Client: A phenylalanine sits among helical isoleucines at this site on a bacterial coenzyme Q-binding protein COQ10 START domain-containing protein. What suits that surface?

The target: MPRIEKQVAVNAAPEQVFQVLQQFEAFNQFLPHVKSVQVVEQTAPTAVLDWVVVAPGVGVEVRWRSHQTVYPEEQRITFRPDGDSLVQLTGEWRVQPAEAGATLHAVIDYEAKVPPIFAAIAQKAVDDIIEGWLNGFKQRAEALHGEG

The starting minibinder: SEEEEEEDEEIEEQIREIMEKARKALKKLSPEEARELLENHENKVNFIEKLLEIVMKSDDEEKRRKAKREYLEHMKTLAKQFLKKIEEKLKENQ

Co-folded model of the target and the binder:
């Protein structure tokens, strides 16, 4: 299963970055390629989300359900897929303190249920999405002026 | 080639046969159940069709031929999965 490991430096307090990660239904406002995220069920520390994302380079909607679990003391959110979807993402967002603010980490295992001849296109699309989302979270958190 | 086209046509006929069975079985479900299953199937088909369109622009004939064959085999797999999901739903309703 392919794994994506990425991080981005954020000029904002770790707590502020972590709050941004939980703005689920607002994700379409600041994450690229996200058409919508709907909270289907939320019982702390878990949430069930329905995603609609337009795959870059392909231009088709991909829909999936994910189960999020929030670990506040670790500033970590894990997610796993549910159901029968073309693309399945399992992994975590994690926030760590840093000298000038925070570092946001992503570790994501993905499965794209496509024939092998198409795998490289799918891999690039997923990689581009995750990179764009990290930058979207960064920009959103920094726009809130980095208050601790 | 004519041989590859004939093989592709055989796979296409198999897909049509499976989809005809699926279509008939789908009519036995409520409209809401049928819509959900059909939309899920169509979303997967549309995604794979777009991937094929991208690869078919390649100048590499062997790549195009391989992509067409893998596409057809995957479409057959999707058709079989669709029929199976319909049959499972009918069994749950009994």
């Amino acid at each position: 299963m392919p794994r994506i490991e990425k991080q981005v430096a954020v000029n904002a307090a770790p707590e502020q970055v972590f709050q941004v990660l939980q703005q689920f239904e607002a994700f379409n406002q600041f994450l690229p390629h996200v058409k919508s995220v709907q909270v289907v069920e939320q019982t702390a520390p878990t949430a069930v989300l329905d995603w609609v994302v337009v795959a870059p380079g392909v231009g088709v909607e991909v829909r999936w359900r994910s189960h999020q679990t929030v670990y506040p003391e670790e500033q970590r959110i894990t997610f796993r897929p549910d159901g029968d979807s073309l693309v399945q993402l399992t992994g975590e967002w994690r926030v760590q303190p840093a000298e000038a603010g925070a570092t946001l980490h992503a570790v994501i295992d993905y499965e794209a249920k496509v024939p092998p001849i198409f795998a490289a296109i799918a891999q690039k699309a997923v990689d581009d999405i995750i990179e764009g989302w990290l930058n979207g979270f960064k920009q959103r958190a920094e726009a809130l002026h980095g208050e601790g | 080639s004519e041989e590859e086209e004939e093989e592709d046509e055989e796979i296409e006929e198999q897909i049509r046969e499976i989809m005809e069975k699926a279509r008939k079985a789908l009519k036995k479900l409520s409209p809401e159940e049928a819509r959900e299953l059909l939309e899920n199937h169509e979303n997967k088909v549309n995604f794979i069709e777009k991937l094929l369109e991208i690869v078919m622009k390649s100048d590499d004939e062997e790549k195009r031929r391989k992509a067409k064959r893998e596409y057809l085999e995957h479409m057959k797999t999707l058709a079989k999965q669709f029929l199976k999901k319909i049959e499972e739903k009918l069994k749950e309703n009994q």

Consultant: Every structure and outcome here is a computer prediction, not a measurement. The binder's second and third helices meet the target's helical Ile117, Phe118 and Ile121, its strand from Val60 to Arg63, and nearby loops. All swaps are in the binder, each made on the best design so far, the parent sequence.

Client: Weaker or stronger with Phe47 to Glu and Tyr71 to Phe?

Consultant: Far weaker, as predicted, with no reliable bound arrangement. Phe47, on the second helix, lies against target valines and Leu86, while Tyr71 only grazes target Phe118. Burying a charge is the likelier problem, though neither swap is isolated.

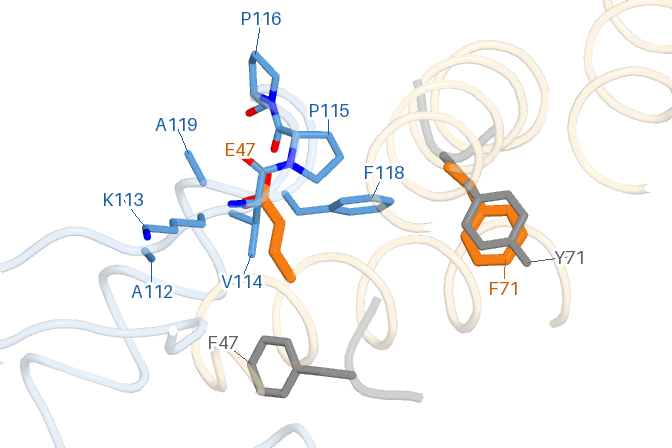
Phe47 to Glu and Tyr71 to Phe, overlaid on the parent's pose near target Val114 and Phe118, with old side chains gray, new ones orange and target residues blue. Here and below, any dashes link polar atoms that lie close in one sampled model; the text goes by what most predictions agree on, which may be fewer bonds.

Client: How do Leu51 to Ile and Glu70 to Leu affect the bound state?

Consultant: It is greatly destabilised in the model, leaving the placement uncertain. Leu51 touches target Val114, Phe118 and Ile121. Glu70 hydrogen-bonds to the target's Ile117 backbone, which a leucine side chain cannot do. Either swap could be responsible.

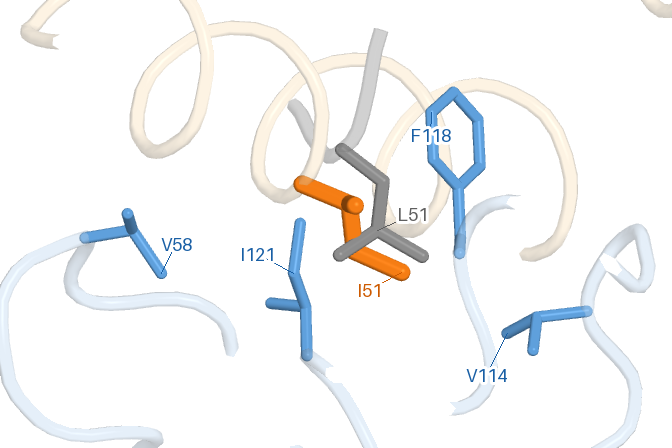
Leu51 to Ile beside target Val114, Phe118 and Ile121.

Client: Is the binder worse after Ile54 to Tyr and Ala67 to Phe?

Consultant: Yes, predicted binding is far worse, without a dependable pose. Ile54 meets target Val58 and Ile121, and Ala67 meets target Ile117 and Phe118. The rings may not fit.

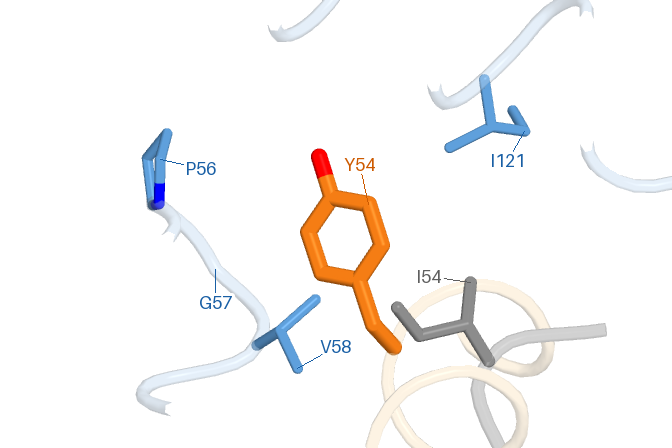
Ile54 to Tyr near target Val58 and Ile121.

Client: Which binds more tightly, the parent sequence or the variant with Phe47 to Val and Lys50 to Arg?

Consultant: The parent, by a wide computed margin. The variant cannot be placed with confidence. Valine may be too small for Phe47's hydrophobic patch, although Lys50, resting on target Val60, changes too.

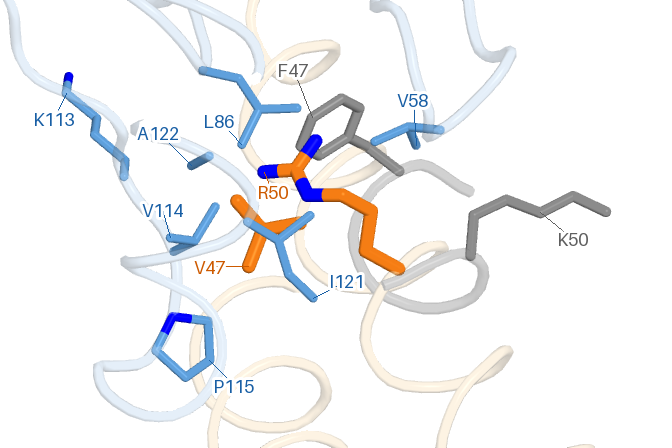
Phe47 to Val and Lys50 to Arg, overlaid on the parent's pose near target Val58, Leu86 and Val114.

Client: Weaker or stronger with Glu70 to Gln and His74 to Phe?

Consultant: Stronger in the prediction, so both third-helix swaps carry forward. Gln70 keeps the bond to the target's Ile117 backbone and adds target Pro115. His74 reaches only that proline, whereas Phe74 also covers target Leu86, Lys113 and Val114. Broader nonpolar packing plausibly helps, but the credit belongs to the pair.

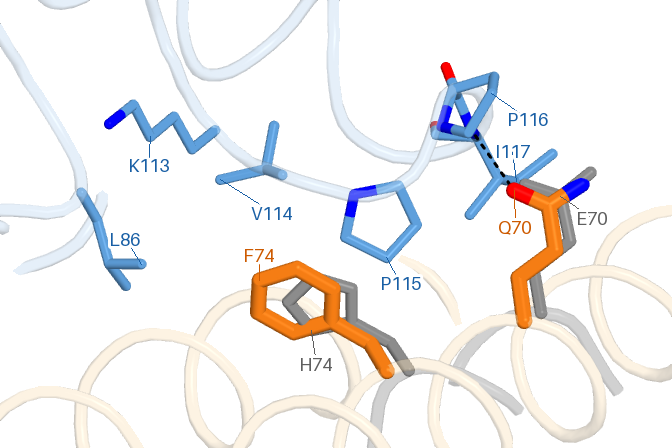
Glu70 to Gln and His74 to Phe with target Leu86, Pro115 and Ile117.

Client: What do Asn43 to Ser and Ile48 to Val do to the bound state?

Consultant: Its modelled stability is about the same, so the parent stays. Ser43 loses a hydrogen bond to the target's Glu61 backbone, and Val48 trades target Leu86 and Val114 for Phe118. That bond seems dispensable.

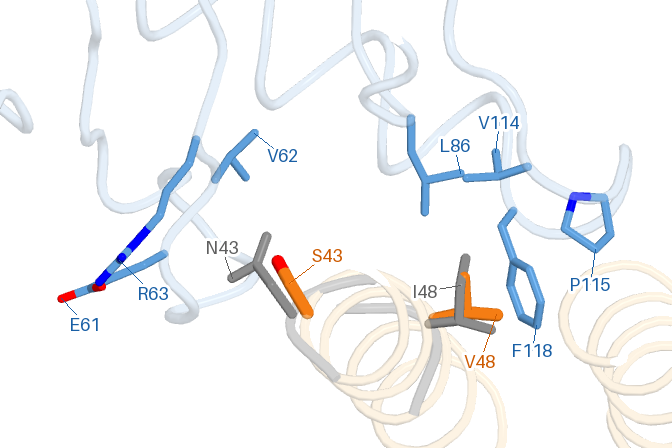
Asn43 to Ser and Ile48 to Val with target Glu61, Leu86 and Phe118.

Client: Is binding worse after Asn43 to Gly and Ile54 to Trp?

Consultant: Yes, it is predicted to be worse. Gly43 has no lasting contact, and Trp54 keeps target Ile121 but loses Val58. Glycine may loosen the helix, and the bulky ring may disturb its neighbours.

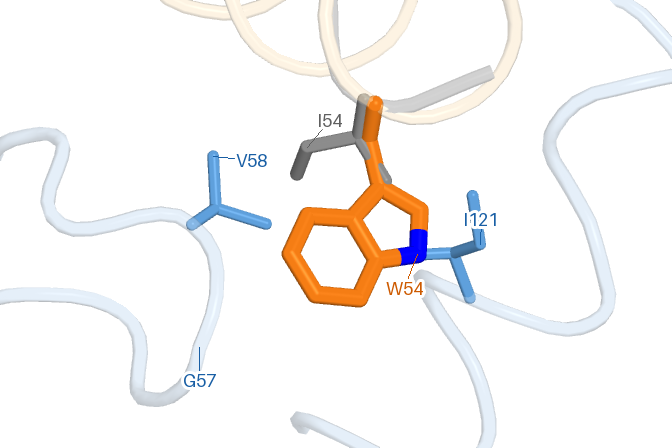
Ile54 to Trp beside target Val58 and Ile121.

Client: Compare Lys44 to Tyr plus Lys50 to Val with the parent sequence. Which holds tighter?

Consultant: The parent is expected to, by far. Tyr44 hydrogen-bonds to target Asp84 but gives up lysine's salt bridge there. Val50 keeps target Val58 and Val60 and adds target Ala55. The lost positive charges may outweigh the added packing.

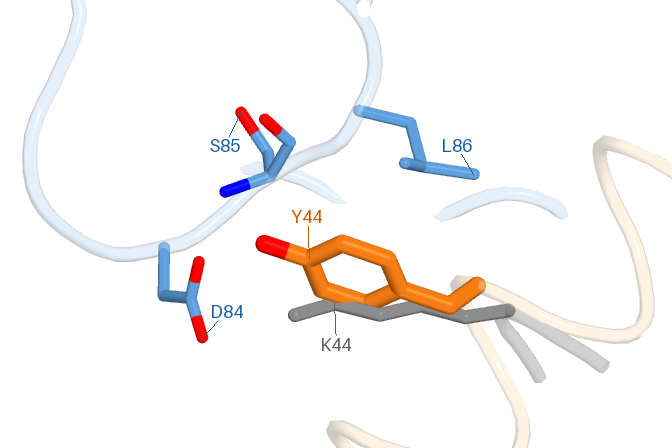
Lys44 to Tyr with target Asp84, Ser85 and Leu86.

Client: Weaker or stronger with Phe47 to Met and Leu51 to Trp?

Consultant: Neither, as computed, and the parent stays. Met47 keeps target Leu86 while exchanging its other partners for target Ala55 and Val60. Trp51 retains target Val114, Phe118 and Ile121 and reaches Ala122. This patch apparently accepts other hydrophobic shapes.

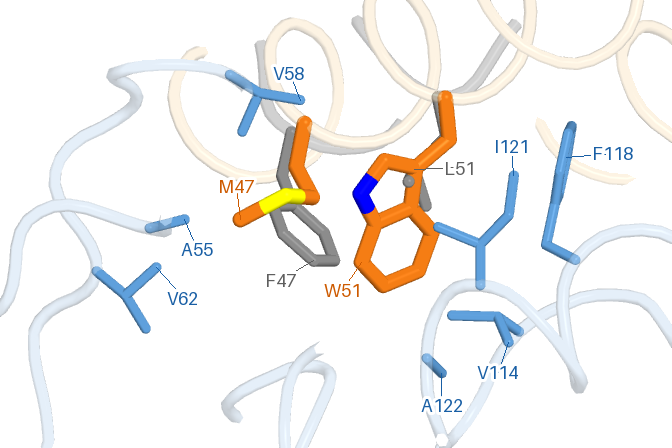
Phe47 to Met and Leu51 to Trp among target Ala55, Phe118 and Ala122.

Client: How does the bound state respond to Phe74 to Trp and Lys85 to Arg?

Consultant: It is strongly destabilised in the prediction. Trp74 and binder Ile48 both lose target Leu86. Arg85 preserves the salt bridge to target Asp84, without the packing. The larger ring may sit poorly, though it is not tested alone.

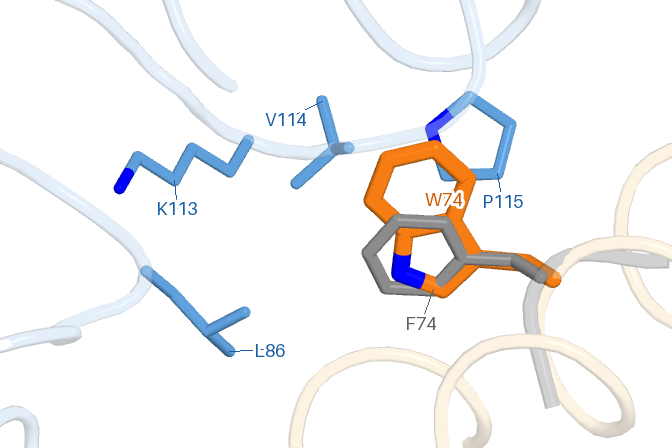
Phe74 to Trp with target Leu86, Val114 and Pro115.

Client: Is the binder worse with Asn40 to Asp and Asn46 to Ala?

Consultant: No, predicted binding is about equal, and neither swap is kept. Position 46 only brushes target Val60 either way. Asp40 replaces a hydrogen bond to target Asp84 with a nearby like charge, and the contacts don't explain why that is tolerated.

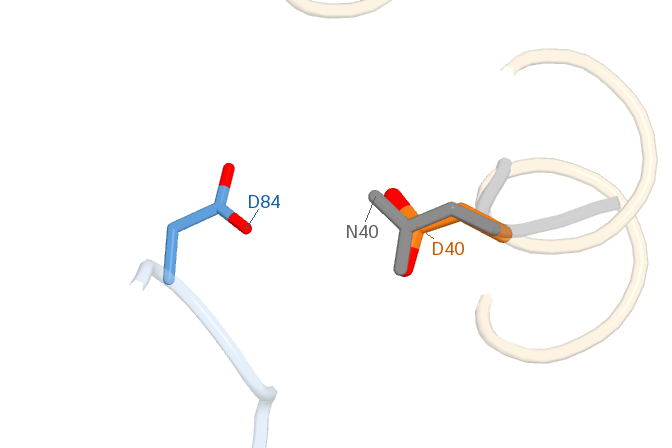
Asn40 to Asp near target Asp84.

Client: Which binds more tightly, the parent sequence or the variant with Asn43 to Met and Phe47 to Ile?

Consultant: The variant is predicted to, and becomes the parent sequence. Met43 exchanges the bond to the target's Glu61 backbone for packing against its Val62 and Arg63. Ile47 keeps target Val62 and Leu86, gains Val60, and leaves Val58 and Val114. Together, these nonpolar side chains may fit the strand better.

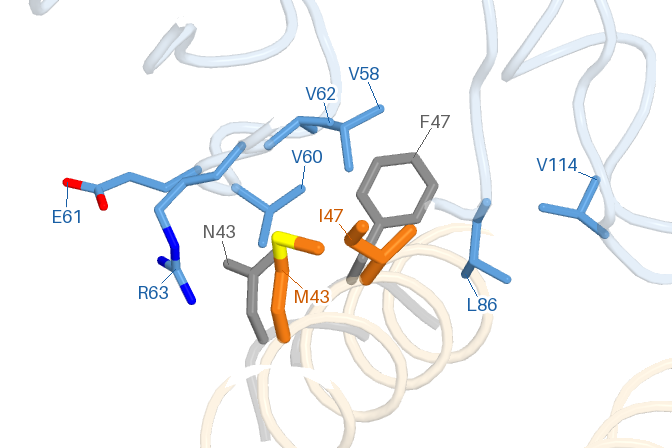
Asn43 to Met and Phe47 to Ile with target Val60, Val62, Arg63 and Leu86.

Client: Weaker or stronger with Met43 to Ile and Lys85 to Arg?

Consultant: Neither, in the model, so the parent stands. Ile43 loses target Val62 but holds Arg63, and Arg85 keeps both packing and salt bridge at target Asp84. Each swap preserves the chemistry, which may be enough.

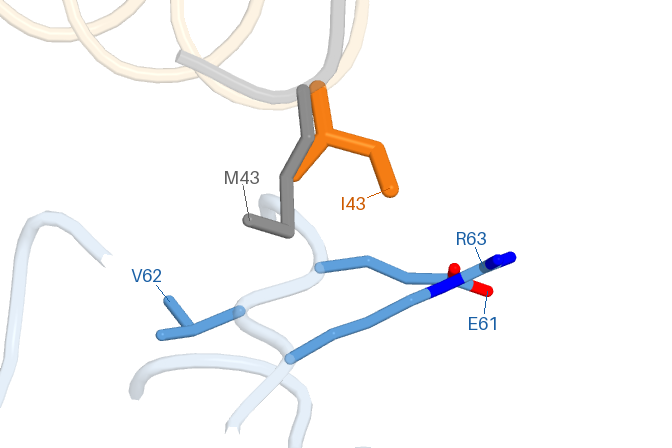
Met43 to Ile beside target Val62 and Arg63.

Client: What is the impact of Glu39 to Ile and Phe74 to Leu on the bound state?

Consultant: It is predicted to be destabilised. Glu39 scarcely reaches target Arg63, and Ile39 makes no consistent contact. Leu74 retains only target Pro115, losing Leu86, Lys113 and Val114, so removing the ring is the likelier cause.

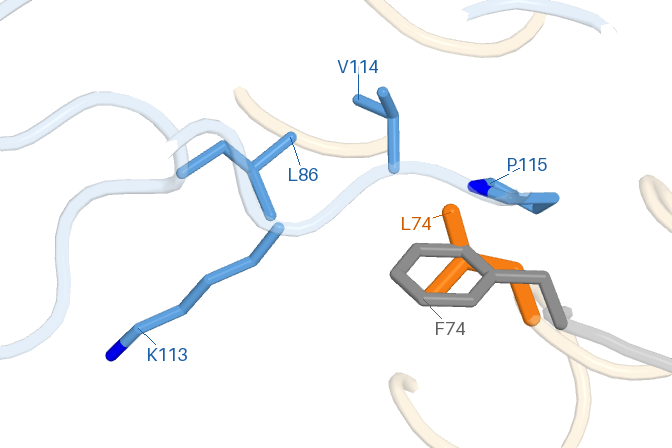
Phe74 to Leu with target Leu86, Lys113, Val114 and Pro115.

Client: Is binding worse after Asn40 to Asp and Lys50 to Arg?

Consultant: No, it is computed to be much the same, and the parent remains. Asp40 forfeits hydrogen bonds to target Asp84 and faces its charge. Arg50 keeps lysine's packing and adds a bond to the target's Val58 backbone. Neither change seems to matter much.

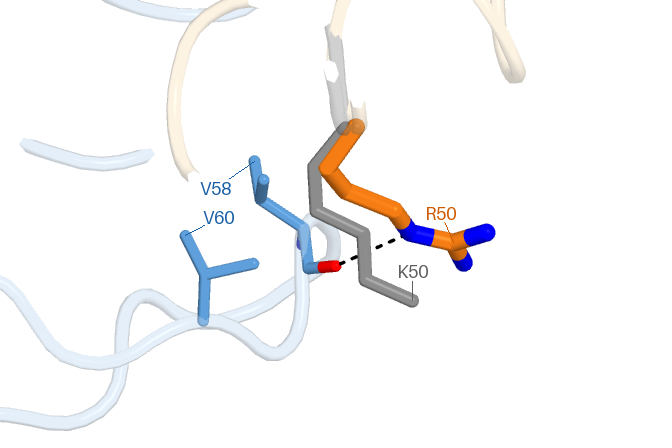
Lys50 to Arg with target Val58 and Val60.

Client: Compare Met43 to Trp plus Lys44 to Tyr with the parent sequence. Which is tighter?

Consultant: The parent, by prediction. Trp43 keeps methionine's partners and bonds to the target's Glu61 backbone, but binder Ile47 loses target Val62. Tyr44 bonds to the target's Asp84 backbone and again sacrifices the salt bridge, a plausible cost.

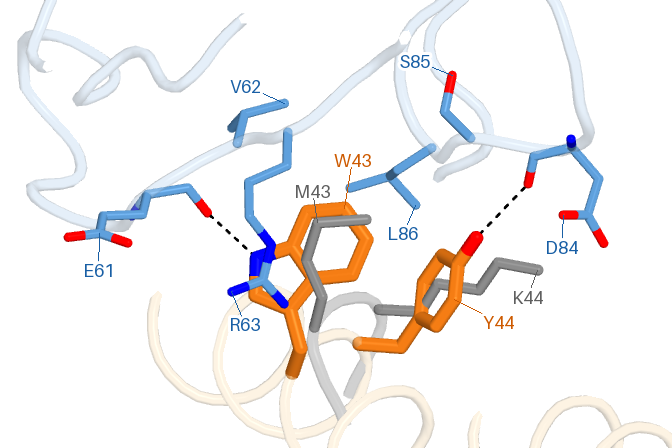
Met43 to Trp and Lys44 to Tyr with target Glu61, Val62, Asp84 and Leu86.

Client: Which design is best overall?

Consultant: The one combining Asn43 to Met, Phe47 to Ile, Glu70 to Gln and His74 to Phe. Its predicted binding is far better than the start's, with a confidently modelled interface.

Its sequence: SEEEEEEDEEIEEQIREIMEKARKALKKLSPEEARELLENHEMKVNIIEKLLEIVMKSDDEEKRRKAKRQYLEFMKTLAKQFLKKIEEKLKENQ

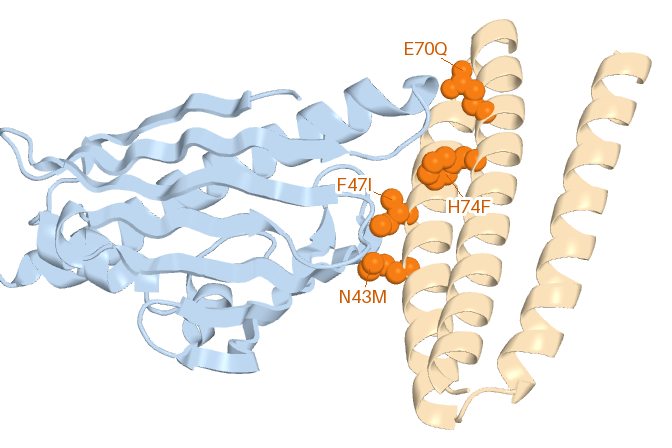
The final complex, target pale blue and binder pale orange, with side chains that differ from the start as orange spheres.

Client: What does this target want from a binder?

Consultant: The predictions favor a hydrophobic face with polar anchors. Binder Met43 and Ile47 cover the target's strand, Leu51 and Ile54 meet its helix, and Phe74 spans its Leu86 and the loop around Val114. Binder Gln70 bonds to the target's Ile117 backbone, while Lys44 and a positive residue at 85 pair with target Asp84. Binder positions 40 and 46 look forgiving.

Because the swaps come in pairs, individual blame is inferred. Still, the predictions disfavor variants with glutamate or valine at 47, large aromatics at 54 or 67, tyrosine at 44, leucine at 70, and leucine or tryptophan at 74. They favor nonpolar side chains sized to fit, with the salt bridges intact.